The starting design is a nanobody set against a bacterial plasmid stabilization system protein, sitting over one target loop and the strands beside it. All structures and binding outcomes here are computed predictions, and none has been measured in an experiment.

Target sequence: MKSIIIHEDAEAELWHAVDFYEDKVPGLGLDFEKSIRIALSSVQEAPKRWPKSKNGARRLLLDRFPFAIFYIEYTDFIWVIAFAHTSRKPFYWKKRIF

Starting nanobody: QVQLQESGGGLVQPGGSLRLSCAASGDISNIKALGWYRQSPGKQRELVATIVGGGNILHVYSVKGRFTISRENAKNAWYLQMNSLKPEDTGVYYCHAEDTNEEQSWGQGTQVTVSS

A model of the two together, with the target as the first chain:
Amino acid sequence: MKSIIIHEDAEAELWHAVDFYEDKVPGLGLDFEKSIRIALSSVQEAPKRWPKSKNGARRLLLDRFPFAIFYIEYTDFIWVIAFAHTSRKPFYWKKRIF
Amino acid sequence: QVQLQESGGGLVQPGGSLRLSCAASGDISNIKALGWYRQSPGKQRELVATIVGGGNILHVYSVKGRFTISRENAKNAWYLQMNSLKPEDTGVYYCHAEDTNEEQSWGQGTQVTVSS
Repeated sequence: MKSIIIHEDAEAELWHAVDFYEDKVPGLGLDFEKSIRIALSSVQEAPKRWPKSKNGARRLLLDRFPFAIFYIEYTDFIWVIAFAHTSRKPFYWKKRIF
Repeated sequence: QVQLQESGGGLVQPGGSLRLSCAASGDISNIKALGWYRQSPGKQRELVATIVGGGNILHVYSVKGRFTISRENAKNAWYLQMNSLKPEDTGVYYCHAEDTNEEQSWGQGTQVTVSS
């Protein structure tokens, strides 16, 4: 399976979301992180399963949380470019890849 | 179709430095990743450093802080500056490009030997 590499701004988004949910309910941040780990494993198992936009990024929407994972597949790794709350402006992360 | 040619390898003492160069020719308009791989004796080829979208640089952890990848668009070239070289850095270094169609291009390889 291809390794996962996470953009530094995406990593910050992940950390902030974990803290946000943990502040709302003890343990909810851990549930969010677990949902992210499961989703990333699914991307590693089938990187081409989710549709690619014209910008080259693919989007996986989480089941239990209003977040999407945006990533780009390369031959030897998967580059995660955003952990995006679904209320955010579409393609706000675009300059990370251009 | 992209054609790649490396240069700059050689023999160097531990702690020394080398600068590898990769010259690209052909149609480079659709390259989405460019960089360097290496192959140590008896091992598989591994990623060393790559430049991806937006100029983002990805390194393997073992070379972070010692190696610097750079790109010179005017010359269709990219470089690997290797500092603080160690014997475990010994190997054949290949420049690499991947285009938007997932087609890869490889150079012929240049030998780097770090030995006292």

Numbering is sequential along each chain and follows no antibody scheme. The target loop presents Y74, T75 and D76, followed by the strand aromatics F77 and W79. The binder's CDR1 rests on Y74, CDR2 covers all three rings, and CDR3 hydrogen-bonds to T75. From the framework, Y37 hydrogen-bonds to target D76 and L47 lies against target F77. Each mutant is built on, and compared with, the incumbent, the best design so far.

The first mutant has G to R at position 53 and N to D at position 56, both in CDR2. G53 only grazes the target, while N56 touches target W79 and hydrogen-bonds to H7 and the R96 backbone. Predicted binding is reduced, and no reliable pose emerges. Aspartate cannot donate hydrogen bonds as asparagine does, which may matter, although the arginine could also be responsible.

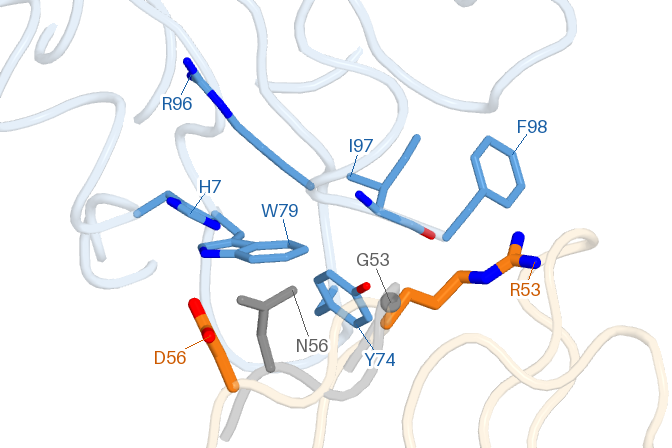
G53R and N56D near target H7, Y74, W79 and R96, with old side chains gray, new ones orange and target residues blue. These views use one predicted model apiece and draw its polar contacts as dashes; the discussion ignores those that don't recur across predictions.

Next come G to K at position 53 and E to R at position 98. The glycine makes little contact, whereas E98, in CDR3, touches target Y74 and hydrogen-bonds to both the side chain and backbone of T75. The predicted effect is negative, with the placement uncertain. Arginine probably cannot replace the carboxylate as an acceptor, though neither mutation is isolated.

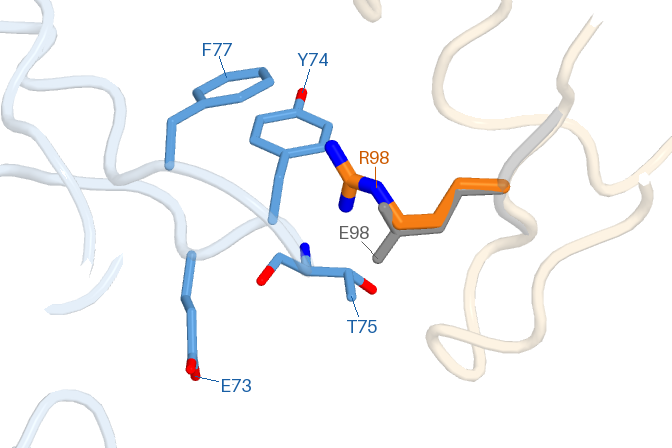
E98R laid onto the incumbent's pose, near target E73, Y74, T75 and F77.

E to S at position 98 changes that same partner of target T75 on its own. This mutant is inferior by the score. Its contacts cannot be trusted, but serine is plausibly too short to reach T75 as glutamate does.

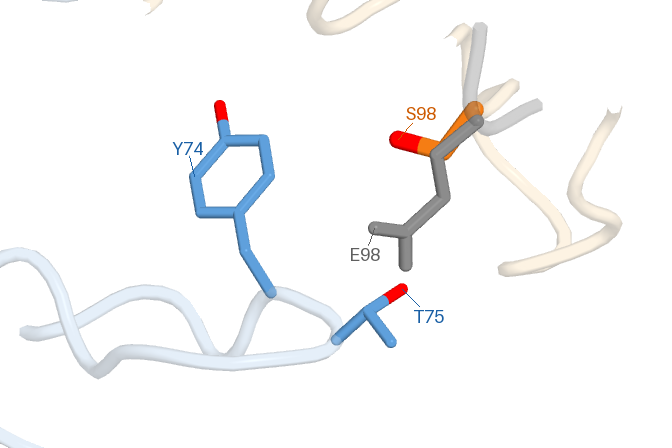
E98S beside target Y74 and T75.

In CDR2, G to F at position 54 is paired with N to S at position 56. G54 shares a backbone hydrogen bond with target I97, and N56 reaches target H7, W79 and R96. The pair reduces predicted binding and leaves the pose unresolved. The turn may need glycine's flexibility, or serine may fall short of asparagine's partners.

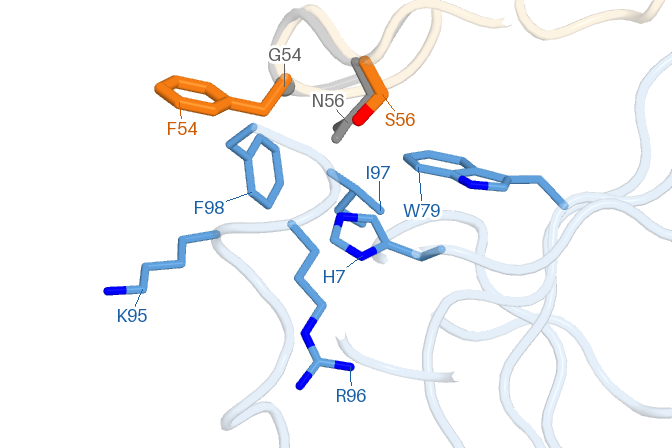
G54F and N56S with target H7, W79, R96 and I97.

Another mutant combines K to R at position 32, in CDR1, with G to K at position 53. K32 rests on target Y74 and hydrogen-bonds to the E73 backbone, while G53 skims the surface. Predicted binding is improved, and this becomes the incumbent. R32 keeps both contacts. K53 touches target I97, hydrogen-bonds to the target's N55 backbone and, through its own backbone, to Y74. Binder Q104 gains a hydrogen bond to target D76, while binder E98 leaves Y74. The added contacts may explain the gain, but the credit cannot be divided between the mutations.

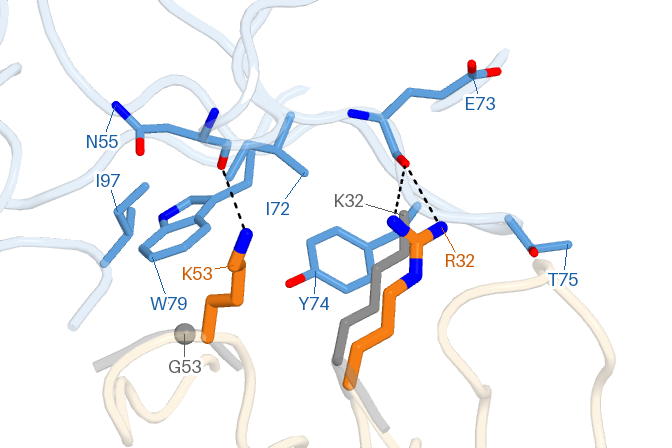
K32R and G53K among target N55, E73, Y74 and I97.

V to F at position 52 alters the CDR2 residue nestled among target Y74, F77 and W79. The predicted effect is strongly negative. No dependable complex is modelled, and the likely reason is that a space fitting valine cannot take another ring.

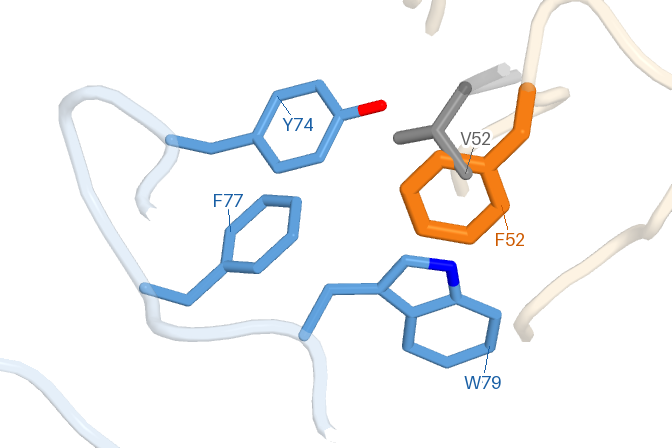
V52F with target Y74, F77 and W79.

R to K at position 32 restores the original residue, alongside K to N at position 53. R32 contacts target E73 and Y74, and K53 contacts target N55, Y74 and I97. By the score, the mutant is inferior, and its position is uncertain. Asparagine may lack lysine's reach, or the arginine may contribute more than its contacts suggest.

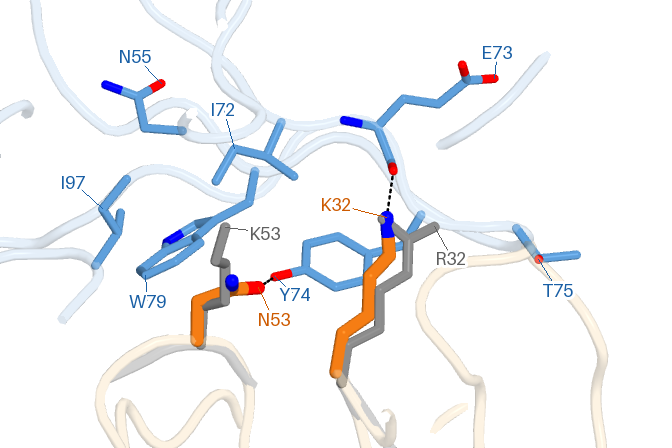
R32K and K53N near target N55, E73, Y74 and I97.

V to S at position 52 comes with L to I at position 58, also in CDR2. V52 meets the three target rings, and L58 lies across target I5, F77 and W79. Predicted binding is greatly reduced, with no trustworthy pose. A small polar serine probably covers the rings poorly, and isoleucine's different branching could add to the cost.

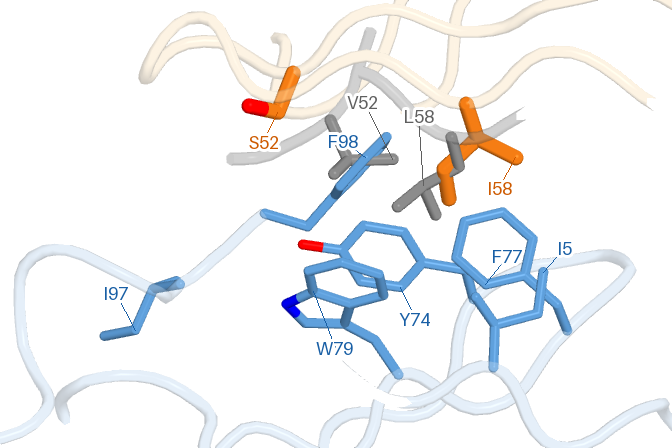
V52S and L58I against target I5, Y74, F77 and W79.

G to N at position 54 and E to I at position 98 change two hydrogen-bonding sites, the first facing the target's I97 backbone and the second target T75. The result is far inferior by the score. Although the pose is unclear, isoleucine has no side-chain acceptor for T75, and losing glycine may also strain CDR2.

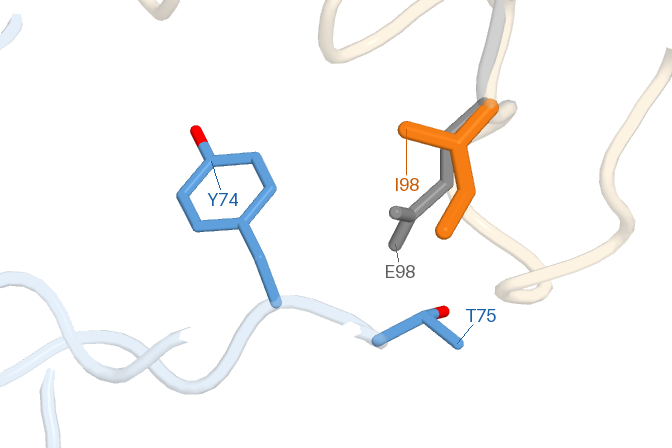
E98I laid onto the incumbent's pose, beside target Y74 and T75.

I to K at position 57 replaces a CDR2 residue with no consistent target contact. The predicted effect is positive, and K57 joins R32 and K53 in the incumbent. The lysine finds no lasting partner either, and binder N56 loses its hydrogen bond to target H7, so the contacts do not explain the gain.

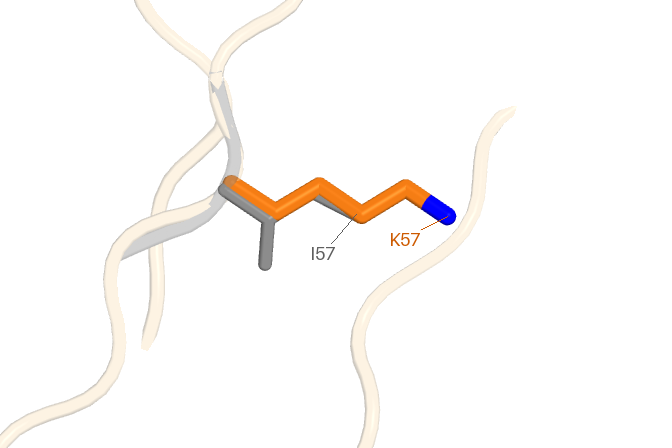
I57K, with no target residue close enough to be drawn.

The next mutant carries T to I at framework position 50 and L to M at position 58. Both old residues touch target F77, and L58 also meets I5 and W79. Predicted binding is sharply reduced. I50 stays on F77, but M58 keeps only I5. Binder R32 loses its bond to target E73 and binder K53 leaves Y74 and I97, although binder N56 regains H7. Such scattered losses suggest that reshaping this patch shifts the whole nanobody.

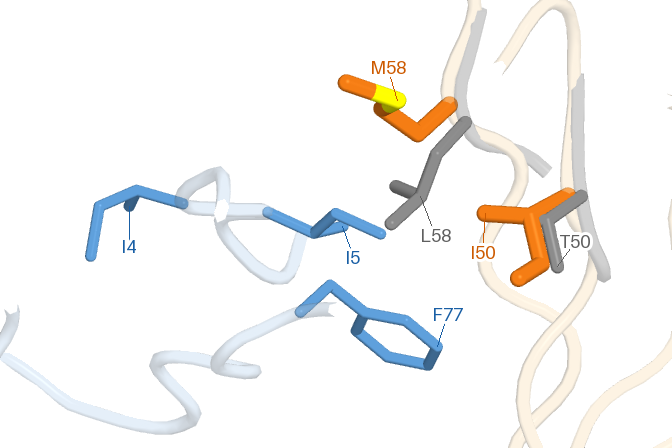
T50I and L58M near target I4, I5 and F77, with the old binder laid onto the new pose.

L to H at position 58 and E to D at position 98 alter the cover over target I5, F77 and W79 and the partner of target T75. Together they have a negative predicted effect. D98 keeps both T75 hydrogen bonds and adds contact with Y74, but H58 reaches only I5 and W79. Binder L47 and V52 also leave F77, and binder K53 loses its Y74 bond. Uncovering F77 may outweigh the bonds that binder N56 gains to target H7 and F98.

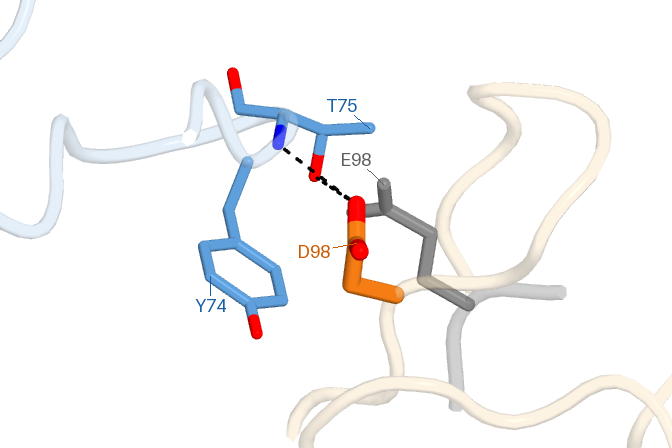
E98D next to target Y74 and T75.

E to W at position 102 replaces a CDR3 glutamate that forms a salt bridge with target K48 and sits near the like-charged E73. The mutant scores as inferior. Tryptophan lies against target E73, Y74 and T75, but the salt bridge is gone, as is binder K53's bond to Y74. The added packing apparently does not repay those polar contacts.

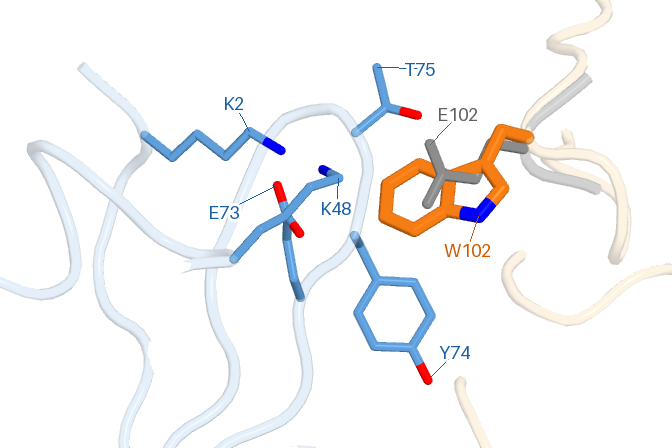
E102W among target K48, E73, Y74 and T75.

L to F at position 58 is then combined with E to D at position 98, again changing the residues on the target's I5, F77 and W79 patch and on T75. Predicted binding is reduced. The contacts mirror those of the histidine mutant: T75 stays bonded, while F77 loses binder residues 47, 52 and 58. A flat ring may fit less well than leucine, though the shared aspartate could contribute in both cases.

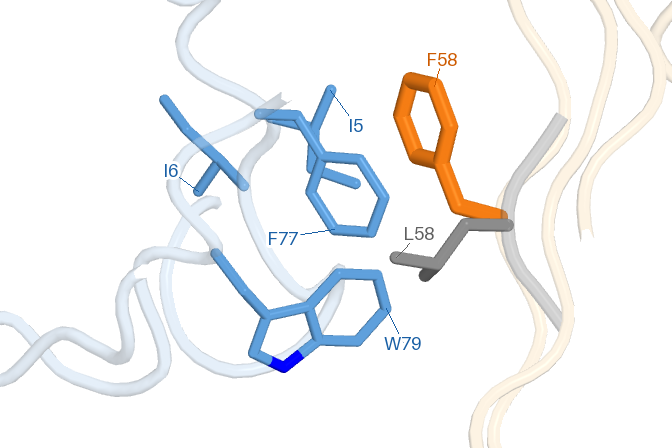
L58F with target I5, I6, F77 and W79.

T to K at position 50 accompanies V to M at position 52. T50 touches target F77, and V52 touches Y74, F77 and W79. The predicted effect is large and negative. Both new residues keep those partners, and K50 adds a salt bridge to target D76. However, binder L47 leaves F77, binder L58 leaves W79, and binder K53 loses its Y74 bond. The longer side chains probably prop the surfaces apart.

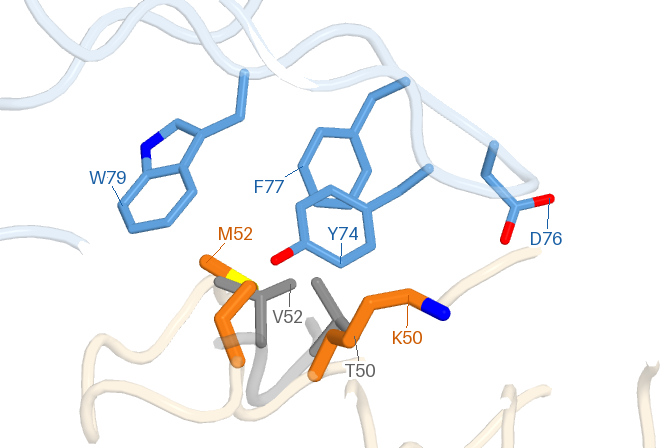
T50K and V52M facing target Y74, D76, F77 and W79.

K to F at position 53 replaces the lysine that touches target I97 and bonds through its backbone to Y74. This is inferior by the score. F53 keeps both contacts and adds target I72 and W79, while binder R32 and N56 gain hydrogen bonds. In CDR3, however, E102 loses its salt bridge to target K48 and Q104 its bond to target D76, which may offset the gains.

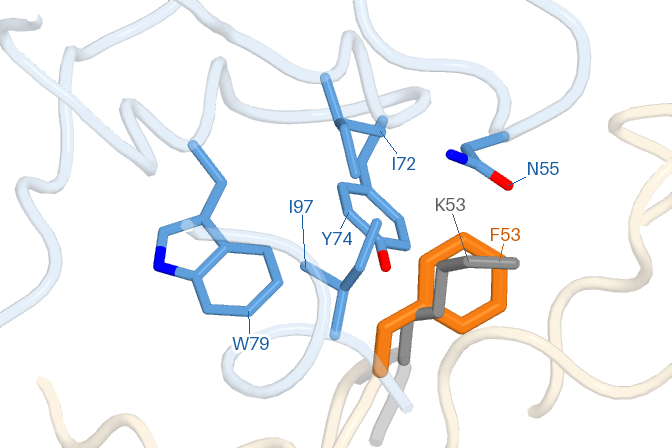
K53F among target I72, Y74, W79 and I97.

In CDR1, I to L at position 28 is paired with A to Y at position 33. I28 has no regular target contact, and A33 touches only target Y74. Predicted binding is improved, making this the incumbent. L28 also lacks a steady partner, but Y33 spreads across target Y74, T75 and F77 and hydrogen-bonds to D76. Binder K53 loses Y74 and I97, and binder E98 loses its bond to the T75 backbone. Tyrosine's ring and hydroxyl suit this partly aromatic, partly polar surface and plausibly explain the gain, although it is not tested alone.

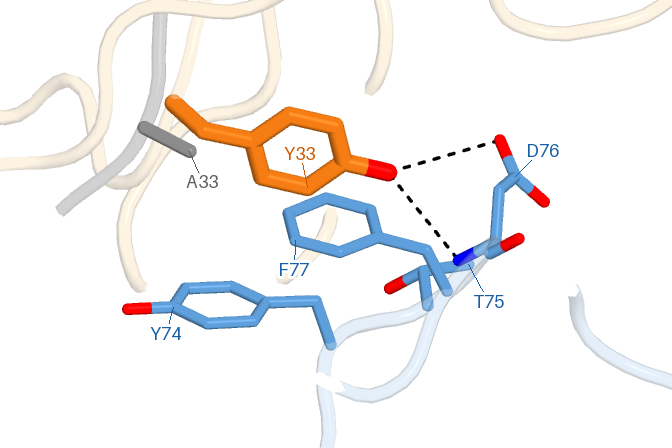
A33Y against target Y74, T75, D76 and F77.

This incumbent is the best design overall, carrying L28, R32, Y33, K53 and K57. It is far superior to the start by the score, and its interface is predicted with confidence.

Final nanobody: QVQLQESGGGLVQPGGSLRLSCAASGDLSNIRYLGWYRQSPGKQRELVATIVKGGNKLHVYSVKGRFTISRENAKNAWYLQMNSLKPEDTGVYYCHAEDTNEEQSWGQGTQVTVSS

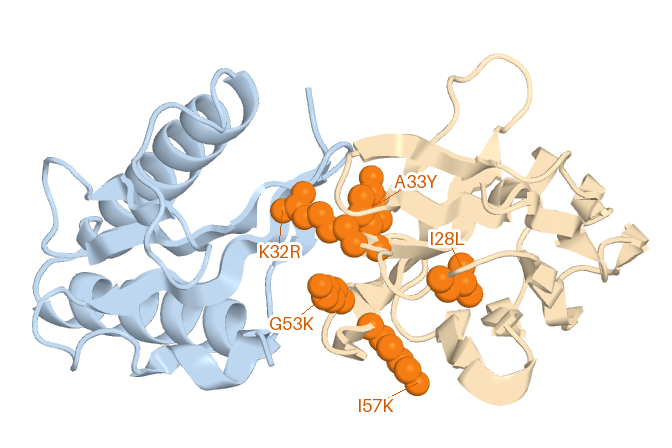
The whole final complex, with the target pale blue, the binder pale orange and side chains that differ from the start as orange spheres.

The predictions favor a binder that closely covers target Y74, F77 and W79 and offers hydrogen bonds from E73 to D76. On the binder, compact side chains at L47, T50, V52 and L58 supply the cover, with N56 on target W79. Tyrosines at binder positions 33 and 37 engage target D76, R32 bonds to the target's E73 backbone, and glutamate is the best residue tried at position 98 for target T75.

The mutations to avoid, by these predictions, begin with a ring at binder position 52 and serine at 98. Aromatics at 53 or 102 add packing yet fare worse. Every mutant that changes binder T50, G54, N56 or L58 is also inferior, though each carries a second mutation. Extra contacts are generally disfavored when they come at the cost of the existing fit over target F77 and W79.